# Fitting a helical minibinder to the flagellar chaperone FliS

A surface that mixes oily and charged side chains poses an awkward chemical problem. Covering hydrophobic groups is generally favorable, but covering a charge strips away its water, at a cost that a suitable partner must repay. This site on FliS, a flagellar export chaperone from Vagococcus, is such a surface, with leucines, methionines and phenylalanines lying among glutamates and glutamines.

The target sequence: MGYQKGVNAYKNSQILTASPKKIIDLLLEGAVKQIKLAQLALDQDNFEAVNIHLIKAQDIILELKLSVDTTVEGDIPNQLIEMYEFMFSRLVTANMEKDLELMELVIQMLEEFRETWQQL

The starting minibinder, 90 residues long: MSKAEQVIEFVRRFEEAAKSIDYSDPEEVFRRLERKRREFVRLLKEAVEEAEAEGDEEADEAVVRLAFKFFYLLRQAESEALRRRKENNQ

In silico complex, binder last:
Amino acid sequence: MGYQKGVNAYKNSQILTASPKKIIDLLLEGAVKQIKLAQLALDQDNFEAVNIHLIKAQDIILELKLSVDTTVEGDIPNQLIEMYEFMFSRLVTANMEKDLELMELVIQMLEEFRETWQQL
Amino acid sequence: MSKAEQVIEFVRRFEEAAKSIDYSDPEEVFRRLERKRREFVRLLKEAVEEAEAEGDEEADEAVVRLAFKFFYLLRQAESEALRRRKENNQ
């Protein structure tokens, strides 16, 4: 499933009955869960599973990036896009290097973003 | 000075300081970043509480935007410190 199809399928699923803010929250939660599953797989030396879970997290982050409304005035759209691109880049490196700390860095970013987003 | 103005100044100073971080001692960078994170979170909570108590929706939104910027800068610095620690261990 390509990430363009992933975005469309998500928008056409049962999640379509949730508010836009709730949909973003579910995506953030899903990304964190996938990275944590990758950390668990790495503890078990299951490198195939690490790859699968990190690619799923990357796909979710791409969906989050594509969901940013760039017509909104101000700095927030660009800041969100840069943040998501940074997270994506860090997960690619974490997968190549099997780096648990870099995975944790992205988890912390996603969780800090969830908390800040809920204040909006 | 309002709490929101204090957040603006905190992030401005942190952004400037981040340009000149000395990564030769990554463990010291981690400690300084964690101290800055705790200071910011405390200030952020105070600023959000003040903006909500005053009904100042514009200040509340501005403070939240600055929180995004701060955490991004913080995690960028942490990522570089992690990279430098690996280089130092090679």
């Amino acid at each position: 499933m390509g990430y363009q199809k992933g975005v469309n399928a998500y928008k056409n699923s049962q999640i379509l009955t949730a508010s836009p803010k709730k949909i973003i929250d579910l995506l953030l939660e899903g990304a964190v869960k996938q990275i944590k599953l990758a950390q668990l797989a790495l503890d078990q030396d299951n490198f195939e599973a690490v790859n699968i879970h990190l690619i799923k997290a990357q796909d979710i982050i791409l969906e989050l990036k594509l969901s940013v409304d760039t017509t909104v005035e101000g700095d927030i759209p660009n800041q969100l896009i840069e943040m998501y691109e940074f997270m994506f880049s860090r997960l690619v490196t974490a997968n190549m290097e099997k780096d648990l700390e870099l995975m944790e860095l992205v988890i912390q970013m996603l969780e800090e973003f969830r908390e800040t987003w809920q204040q909006l | 000075m309002s709490k929101a103005e204090q957040v603006i100044e905190f992030v401005r100073r942190f952004e400037e300081a981040a340009k000149s971080i000395d990564y030769s001692d990554p463990e010291e960078v981690f400690r300084r970043l964690e101290r800055k994170r705790r200071e910011f979170v405390r200030l952020l909570k105070e600023a959000v509480e003040e903006a909500e108590a005053e009904g100042d929706e514009e200040a509340d939104e501005a403070v939240v935007r600055l929180a995004f910027k701060f955490f991004y800068l913080l995690r960028q610095a942490e990522s570089e410190a992690l990279r430098r620690r690996k280089e130092n261990n090679q």

All structures and outcomes described here are computed predictions, and none comes from an experiment. The starting binder meets FliS mainly through its third helix. Each mutant makes one substitution in the incumbent, the best design so far, and is compared with it. Target residues are always marked as belonging to FliS or the target, and all others are the binder's.

## 1. V64->Y

V64->Y is predicted to impair binding. The valine, on helix 3, rests against the target's L120, whereas the tyrosine mutant cannot be placed reliably on FliS. The ring may be too bulky here, and valine stays.

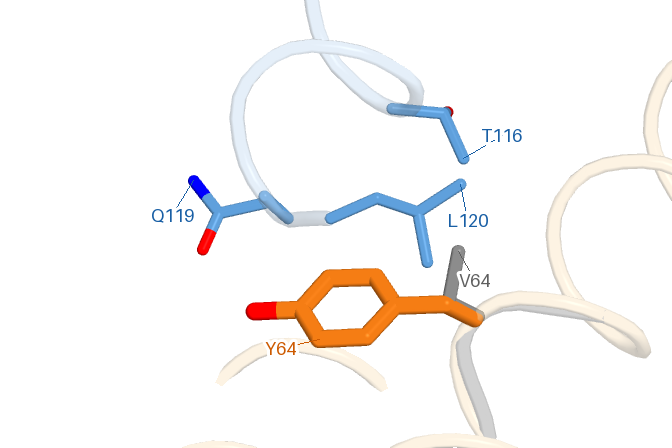
V64->Y laid onto the earlier design's pose, with the old side chain gray, the new one orange and target residues T116, Q119 and L120 blue. Each close-up shows one of several predicted models, with close polar atoms joined by dashes; the text counts only contacts that most of the models share.

## 2. R37->K

Predicted affinity is lower with R37->K, so arginine is kept. From helix 2 it only grazes the target's E112, yet lysine leaves the binder's placement uncertain. Both are positive, so arginine's reach may matter, although such a faint contact explains little.

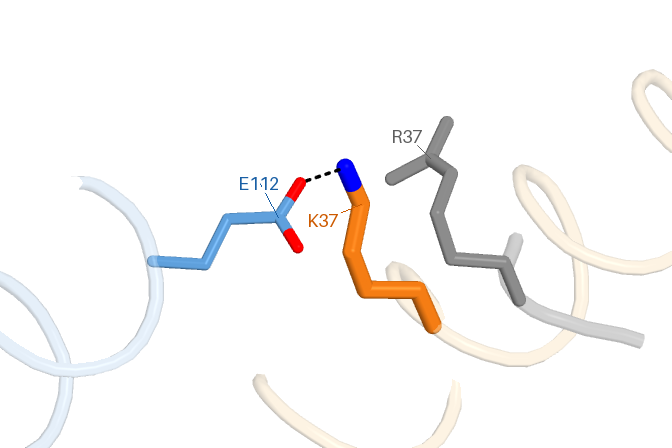
R37->K beside the target's E112.

## 3. R65->F

R65->F is predicted to stabilize the complex greatly. Arginine at this helix 3 position lies against the target's I76, and phenylalanine keeps that contact while adding FliS L16 and L120. A nonpolar ring plausibly suits these aliphatic neighbors better than a charged group does.

Elsewhere, V64 gains the target's T116 and Q119, and Y72 gains its M109, while F68 loses its contact with FliS L120. This mutant becomes the incumbent.

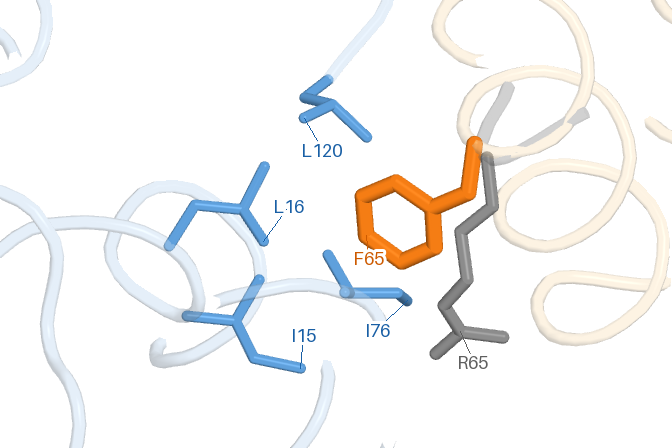
R65->F with target residues I15, L16, I76 and L120, the old binder laid onto the new pose.

## 4. V7->I

V7->I leaves predicted binding about the same. Neither side chain at this helix 1 position makes lasting contact with FliS, and V64 slips away from the target's Q119 at no evident cost. The incumbent stands.

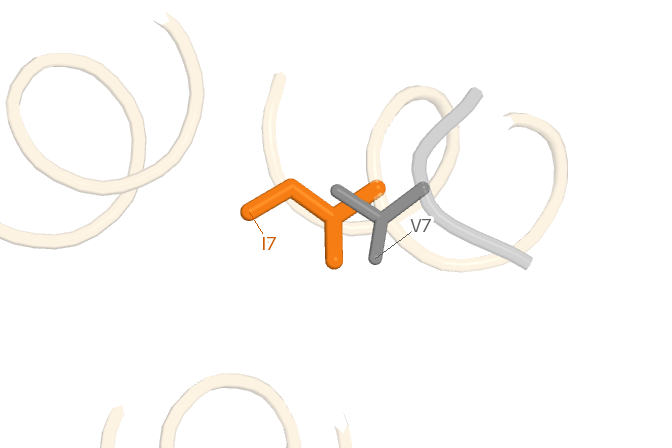
V7->I, with no target residue near enough to draw.

## 5. F68->M

With F68->M, predicted affinity is essentially unchanged. The phenylalanine on helix 3 nestles among the target's M83, F113, T116 and W117, while methionine retains only FliS F113 and T116. A flexible hydrophobic chain seems an adequate stand-in, but it offers no advantage and F68 remains.

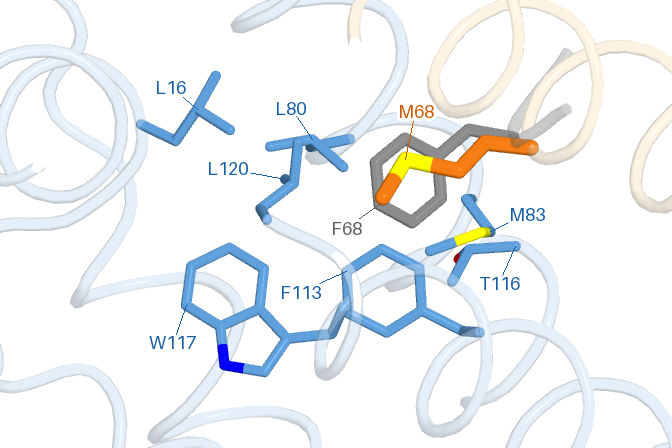
F68->M among target residues including M83, F113, T116 and W117.

## 6. K69->Y

The K69->Y mutant is predicted to bind far worse and is set aside. Lysine on helix 3 lies along the target's Q79, but tyrosine yields no dependable arrangement of the complex. A rigid ring may suit this polar neighbor less well than a flexible, charged chain.

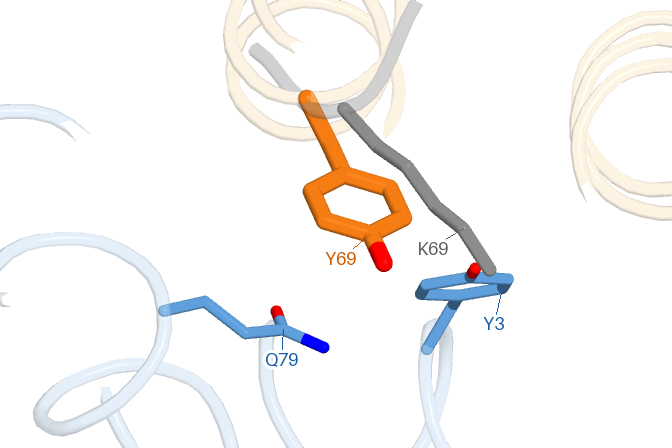
K69->Y near the target's Y3 and Q79.

## 7. L82->R

L82->R is predicted to destabilize the complex severely. The leucine, late in helix 3, leans on the target's E101. Arginine might seem a natural partner for that glutamate, but the mutant has no trustworthy docked structure, so contacts cannot explain the loss. Leucine is retained.

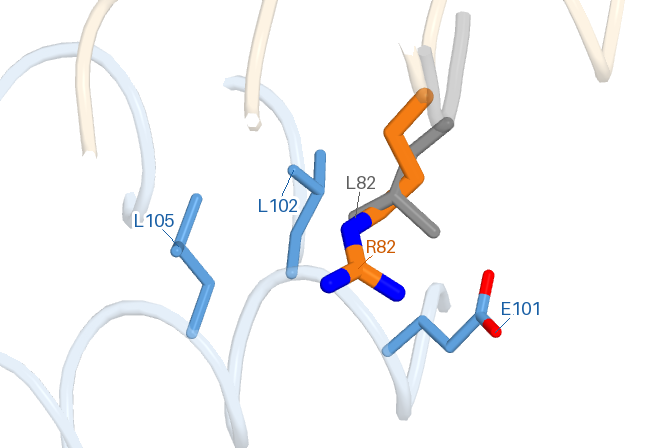
L82->R with the target's E101, L102 and L105.

## 8. R75->H

The modelled interface deteriorates sharply with R75->H. Arginine, midway along helix 3, lies across the target's L105 and M109 and forms a salt bridge with FliS E112. Histidine touches the target's Q108 and M109 and offers its E112 a hydrogen bond instead.

R37 takes up a salt bridge with FliS E112 and L82 reaches FliS L102, but V64 loses the target's Q119 and Y72 loses the target's M109. Histidine may occupy space without matching arginine's charge pairing. The incumbent holds.

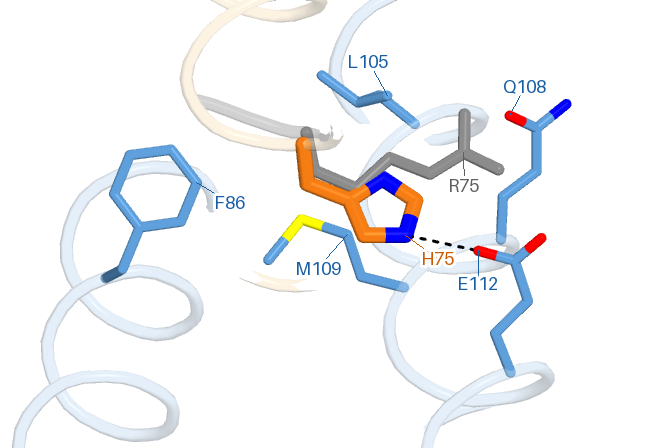
R75->H amid target residues F86, L105, Q108, M109 and E112.

## 9. K69->I

K69->I is predicted to impair binding heavily. Lysine's contact with the target's Q79 again gives way to a complex that cannot be modelled with confidence. Since aromatic and branched replacements both fare badly, lysine's charge or flexibility probably matters, and it stays.

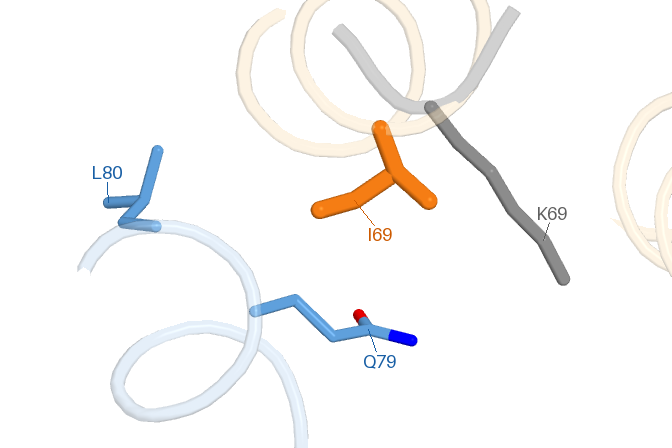
K69->I beside the target's Q79 and L80.

## 10. E52->D

E52->D makes no appreciable difference to predicted affinity. Glutamate on helix 2 just brushes the target's Q119, and the shorter aspartate has no consistent partner. V64 loses FliS Q119 and F65 loses FliS L16, apparently with little consequence. The substitution is not carried forward.

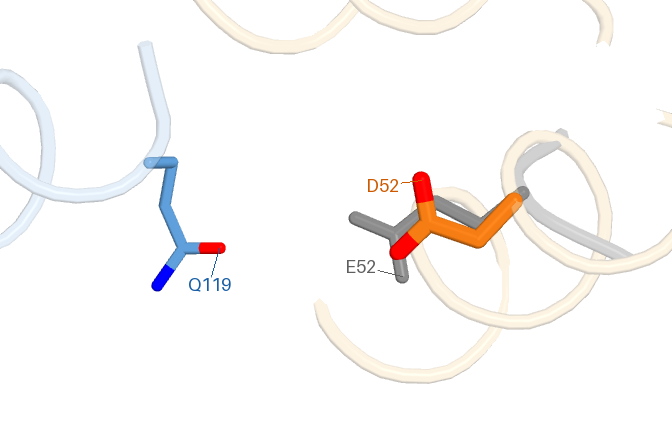
E52->D near the target's Q119.

## 11. R75->M

Predicted affinity is much lower with R75->M. Methionine keeps the target's M109 and reaches its M87, but gives up FliS L105 and the salt bridge to FliS E112. R37 and L82 make the same gains as with histidine, while V64 loses the target's T116 and Q119, and F68 loses the target's M83. Bulk without a positive charge again looks like a poor trade, and the incumbent is unchanged.

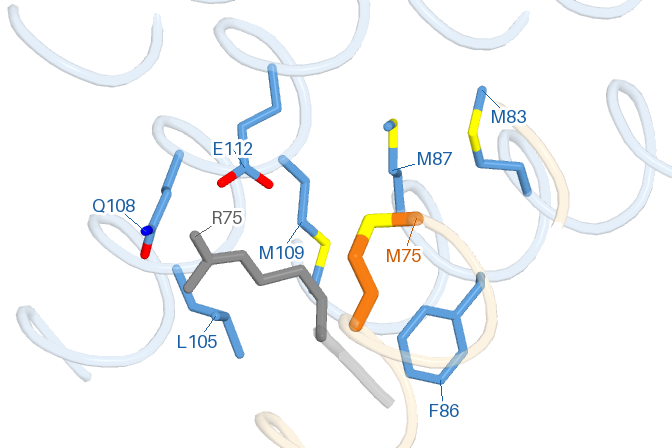
R75->M with target residues including M87, L105, M109 and E112.

## 12. R85->S

R85->S is predicted to destabilize the complex greatly. Near the end of helix 3, arginine forms a salt bridge with the target's E101, and with serine the binding geometry becomes uncertain. The charge pair may anchor this end of the helix, and R85 is kept.

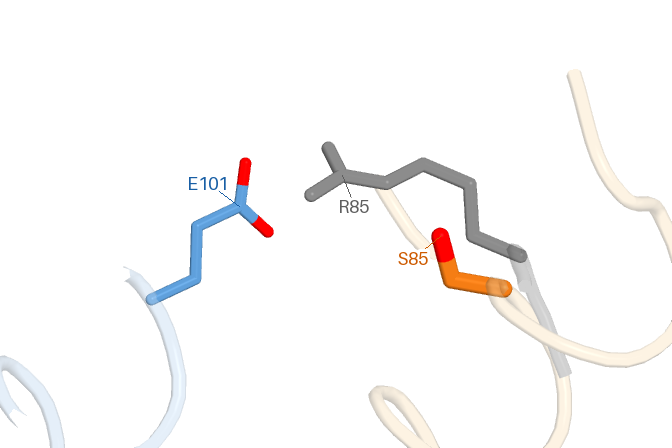
R85->S opposite the target's E101.

## 13. R75->A

R75->A is predicted to improve binding. Of arginine's partners on FliS, alanine keeps M109 and gives up L105 and E112. R37 now forms a salt bridge with the target's E112, L82 gains FliS L102, and E78 loses FliS L105.

Those gains also appear with histidine and methionine, so they cannot alone explain the result. Perhaps alanine is small enough to let the helix settle while R37 supplies the charge. This mutant is the new incumbent.

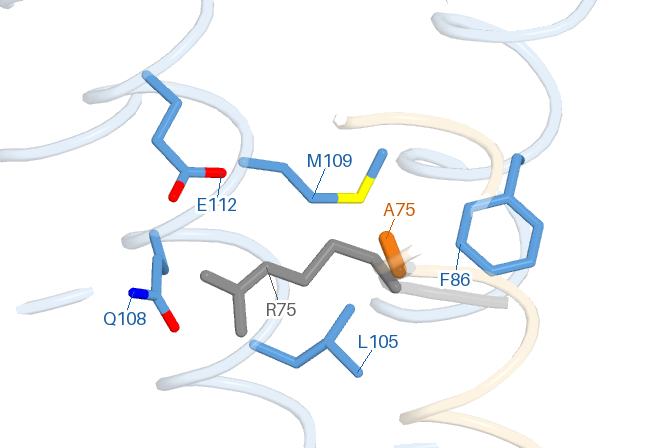
R75->A amid target residues F86, L105, Q108, M109 and E112.

## 14. F65->N

The F65->N mutant is predicted to bind worse. In the current incumbent, phenylalanine touches the target's Y10, L16, I76 and L120, while asparagine holds only FliS Y10 and I76. Like the original arginine, it misses the leucines, which supports a preference for a large hydrophobic group. F65 stays.

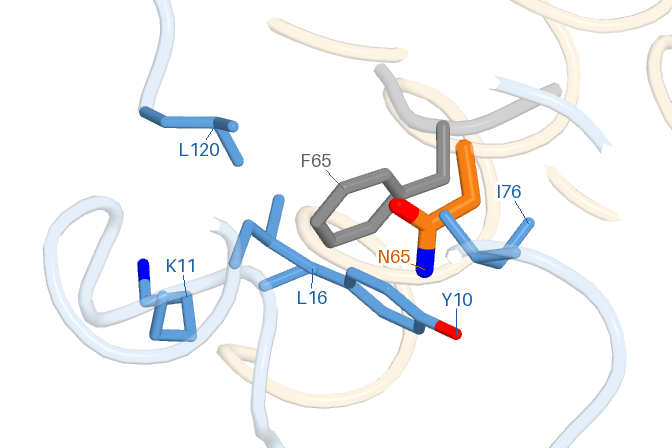
F65->N with target residues Y10, K11, L16, I76 and L120.

## 15. A67->Y

With A67->Y, the modelled interface deteriorates badly. Alanine on helix 3 scarcely reaches the target's T116, whereas tyrosine presses against it and hydrogen bonds to both it and FliS E112.

However, the binder shifts. V64 trades the target's T116 for its I76 and F65 gains FliS D75, while R37 loses its salt bridge to FliS E112 and F68 leaves FliS W117. Making room for the ring seems to cost more than its hydrogen bonds return, so alanine remains.

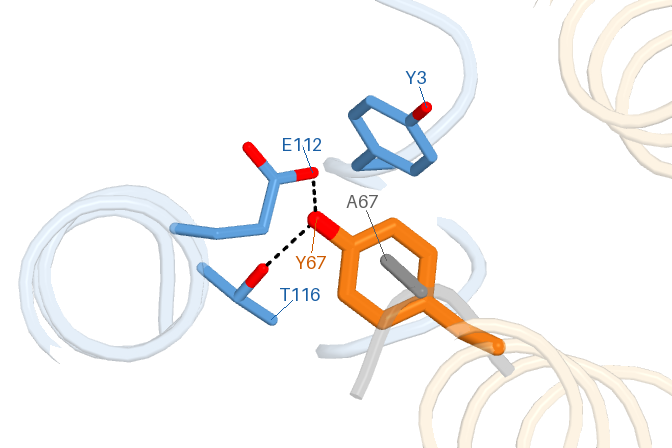
A67->Y near the target's Y3, E112 and T116.

## 16. R85->I

R85->I is predicted to impair binding severely and is dropped. The salt bridge to the target's E101 disappears, and isoleucine finds no lasting contact of its own. F68 also loses FliS M83, and L82 loses FliS L102. Together with the serine mutant, this suggests a need for a long, positive side chain.

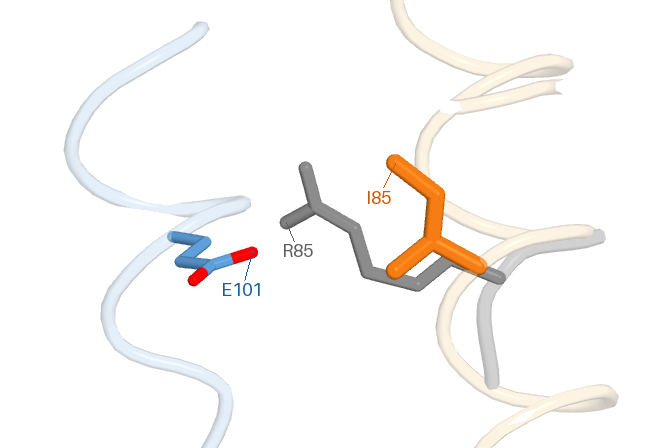
R85->I opposite the target's E101.

## 17. L82->F

Predicted affinity is far lower with L82->F. Leucine touches the target's E101 and L102, and phenylalanine adds FliS L105, but the binder moves. R85 loses its salt bridge, and V64 and F68 both leave the target's T116. R37 lies against FliS E112 and pairs with FliS E115, while E34 comes close to the like charge of the target's E112.

As arginine also fares badly here, the position may lack room for side chains larger than leucine. The incumbent stands.

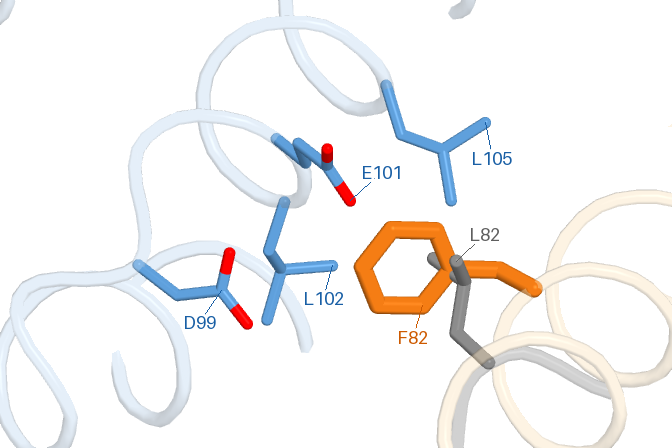
L82->F with target residues D99, E101, L102 and L105.

## 18. E52->K

E52->K is predicted to stabilize the complex. Where glutamate only skims the target's Q119, lysine donates a hydrogen bond to that residue's backbone. Neither glutamate nor aspartate can do so when charged, which may explain the difference.

V48 also meets FliS Q119, and E61 touches the target's S13 and hydrogen bonds to the backbone of FliS Q14. F68 loses the target's W117 and Y72 loses the target's E82. The mutant takes over as incumbent.

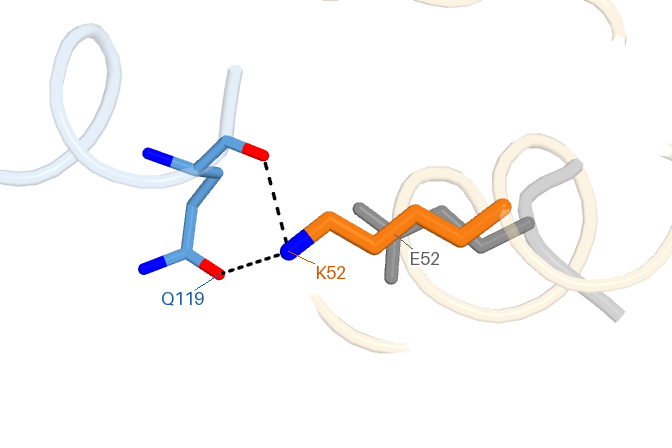
E52->K beside the target's Q119, the old binder laid onto the new pose.

## 19. Y72->N

The Y72->N mutant is predicted to bind much worse. Tyrosine on helix 3 spans the target's M83, F86 and M109, but asparagine reaches only FliS M83. The contacts just gained by V48 and E61 vanish too. A small amide probably cannot cover this hydrophobic patch, and tyrosine is kept.

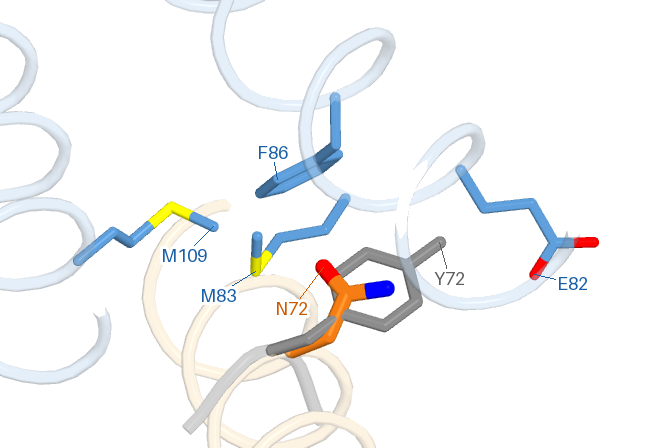
Y72->N with target residues E82, M83, F86 and M109.

## The best design

The top-ranked design combines R65->F, R75->A and E52->K. It is predicted to bind far better than the start, and its interface is modelled with confidence.

Its sequence: MSKAEQVIEFVRRFEEAAKSIDYSDPEEVFRRLERKRREFVRLLKEAVEEAKAEGDEEADEAVVFLAFKFFYLLAQAESEALRRRKENNQ

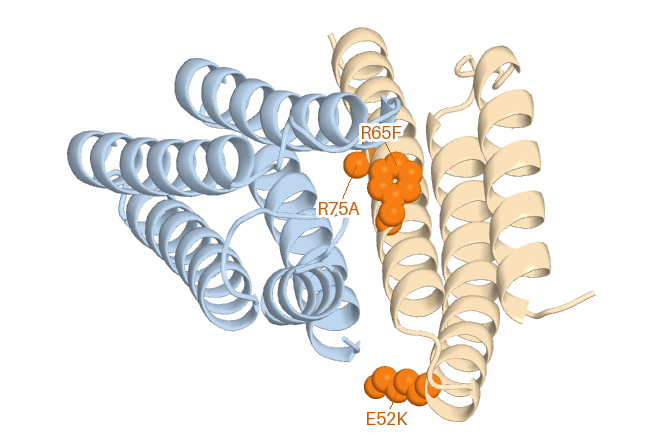
The whole final complex, with the target pale blue, the binder pale orange and side chains that differ from the start as orange spheres.

## What FliS wants from a binder

The predictions favor a helix with large hydrophobic side chains at its center. F65 sits among the target's L16, I76 and L80, F68 covers FliS F113 and T116, and Y72 spans FliS M83, F86 and M109. Methionine is tolerated at 68, but asparagine is disfavored at 65 and 72.

Around these, the models prefer modest size: valine at 64, alanine at 67 and 75, and leucine at 82. Every larger side chain tried at those positions ranks lower, even when it adds contacts.

Positive side chains are favored around this core. R85 pairs with the target's E101 and R37 with the target's E112, while K69 hydrogen bonds to FliS Q79 and K52 to the backbone of FliS Q119. K86 pairs with the target's E97 and D99, though no mutant tests it. The predictions argue against uncharged replacements at 69 and 85, against shortening R37 to lysine, and against added bulk that shifts the helix away from its existing partners.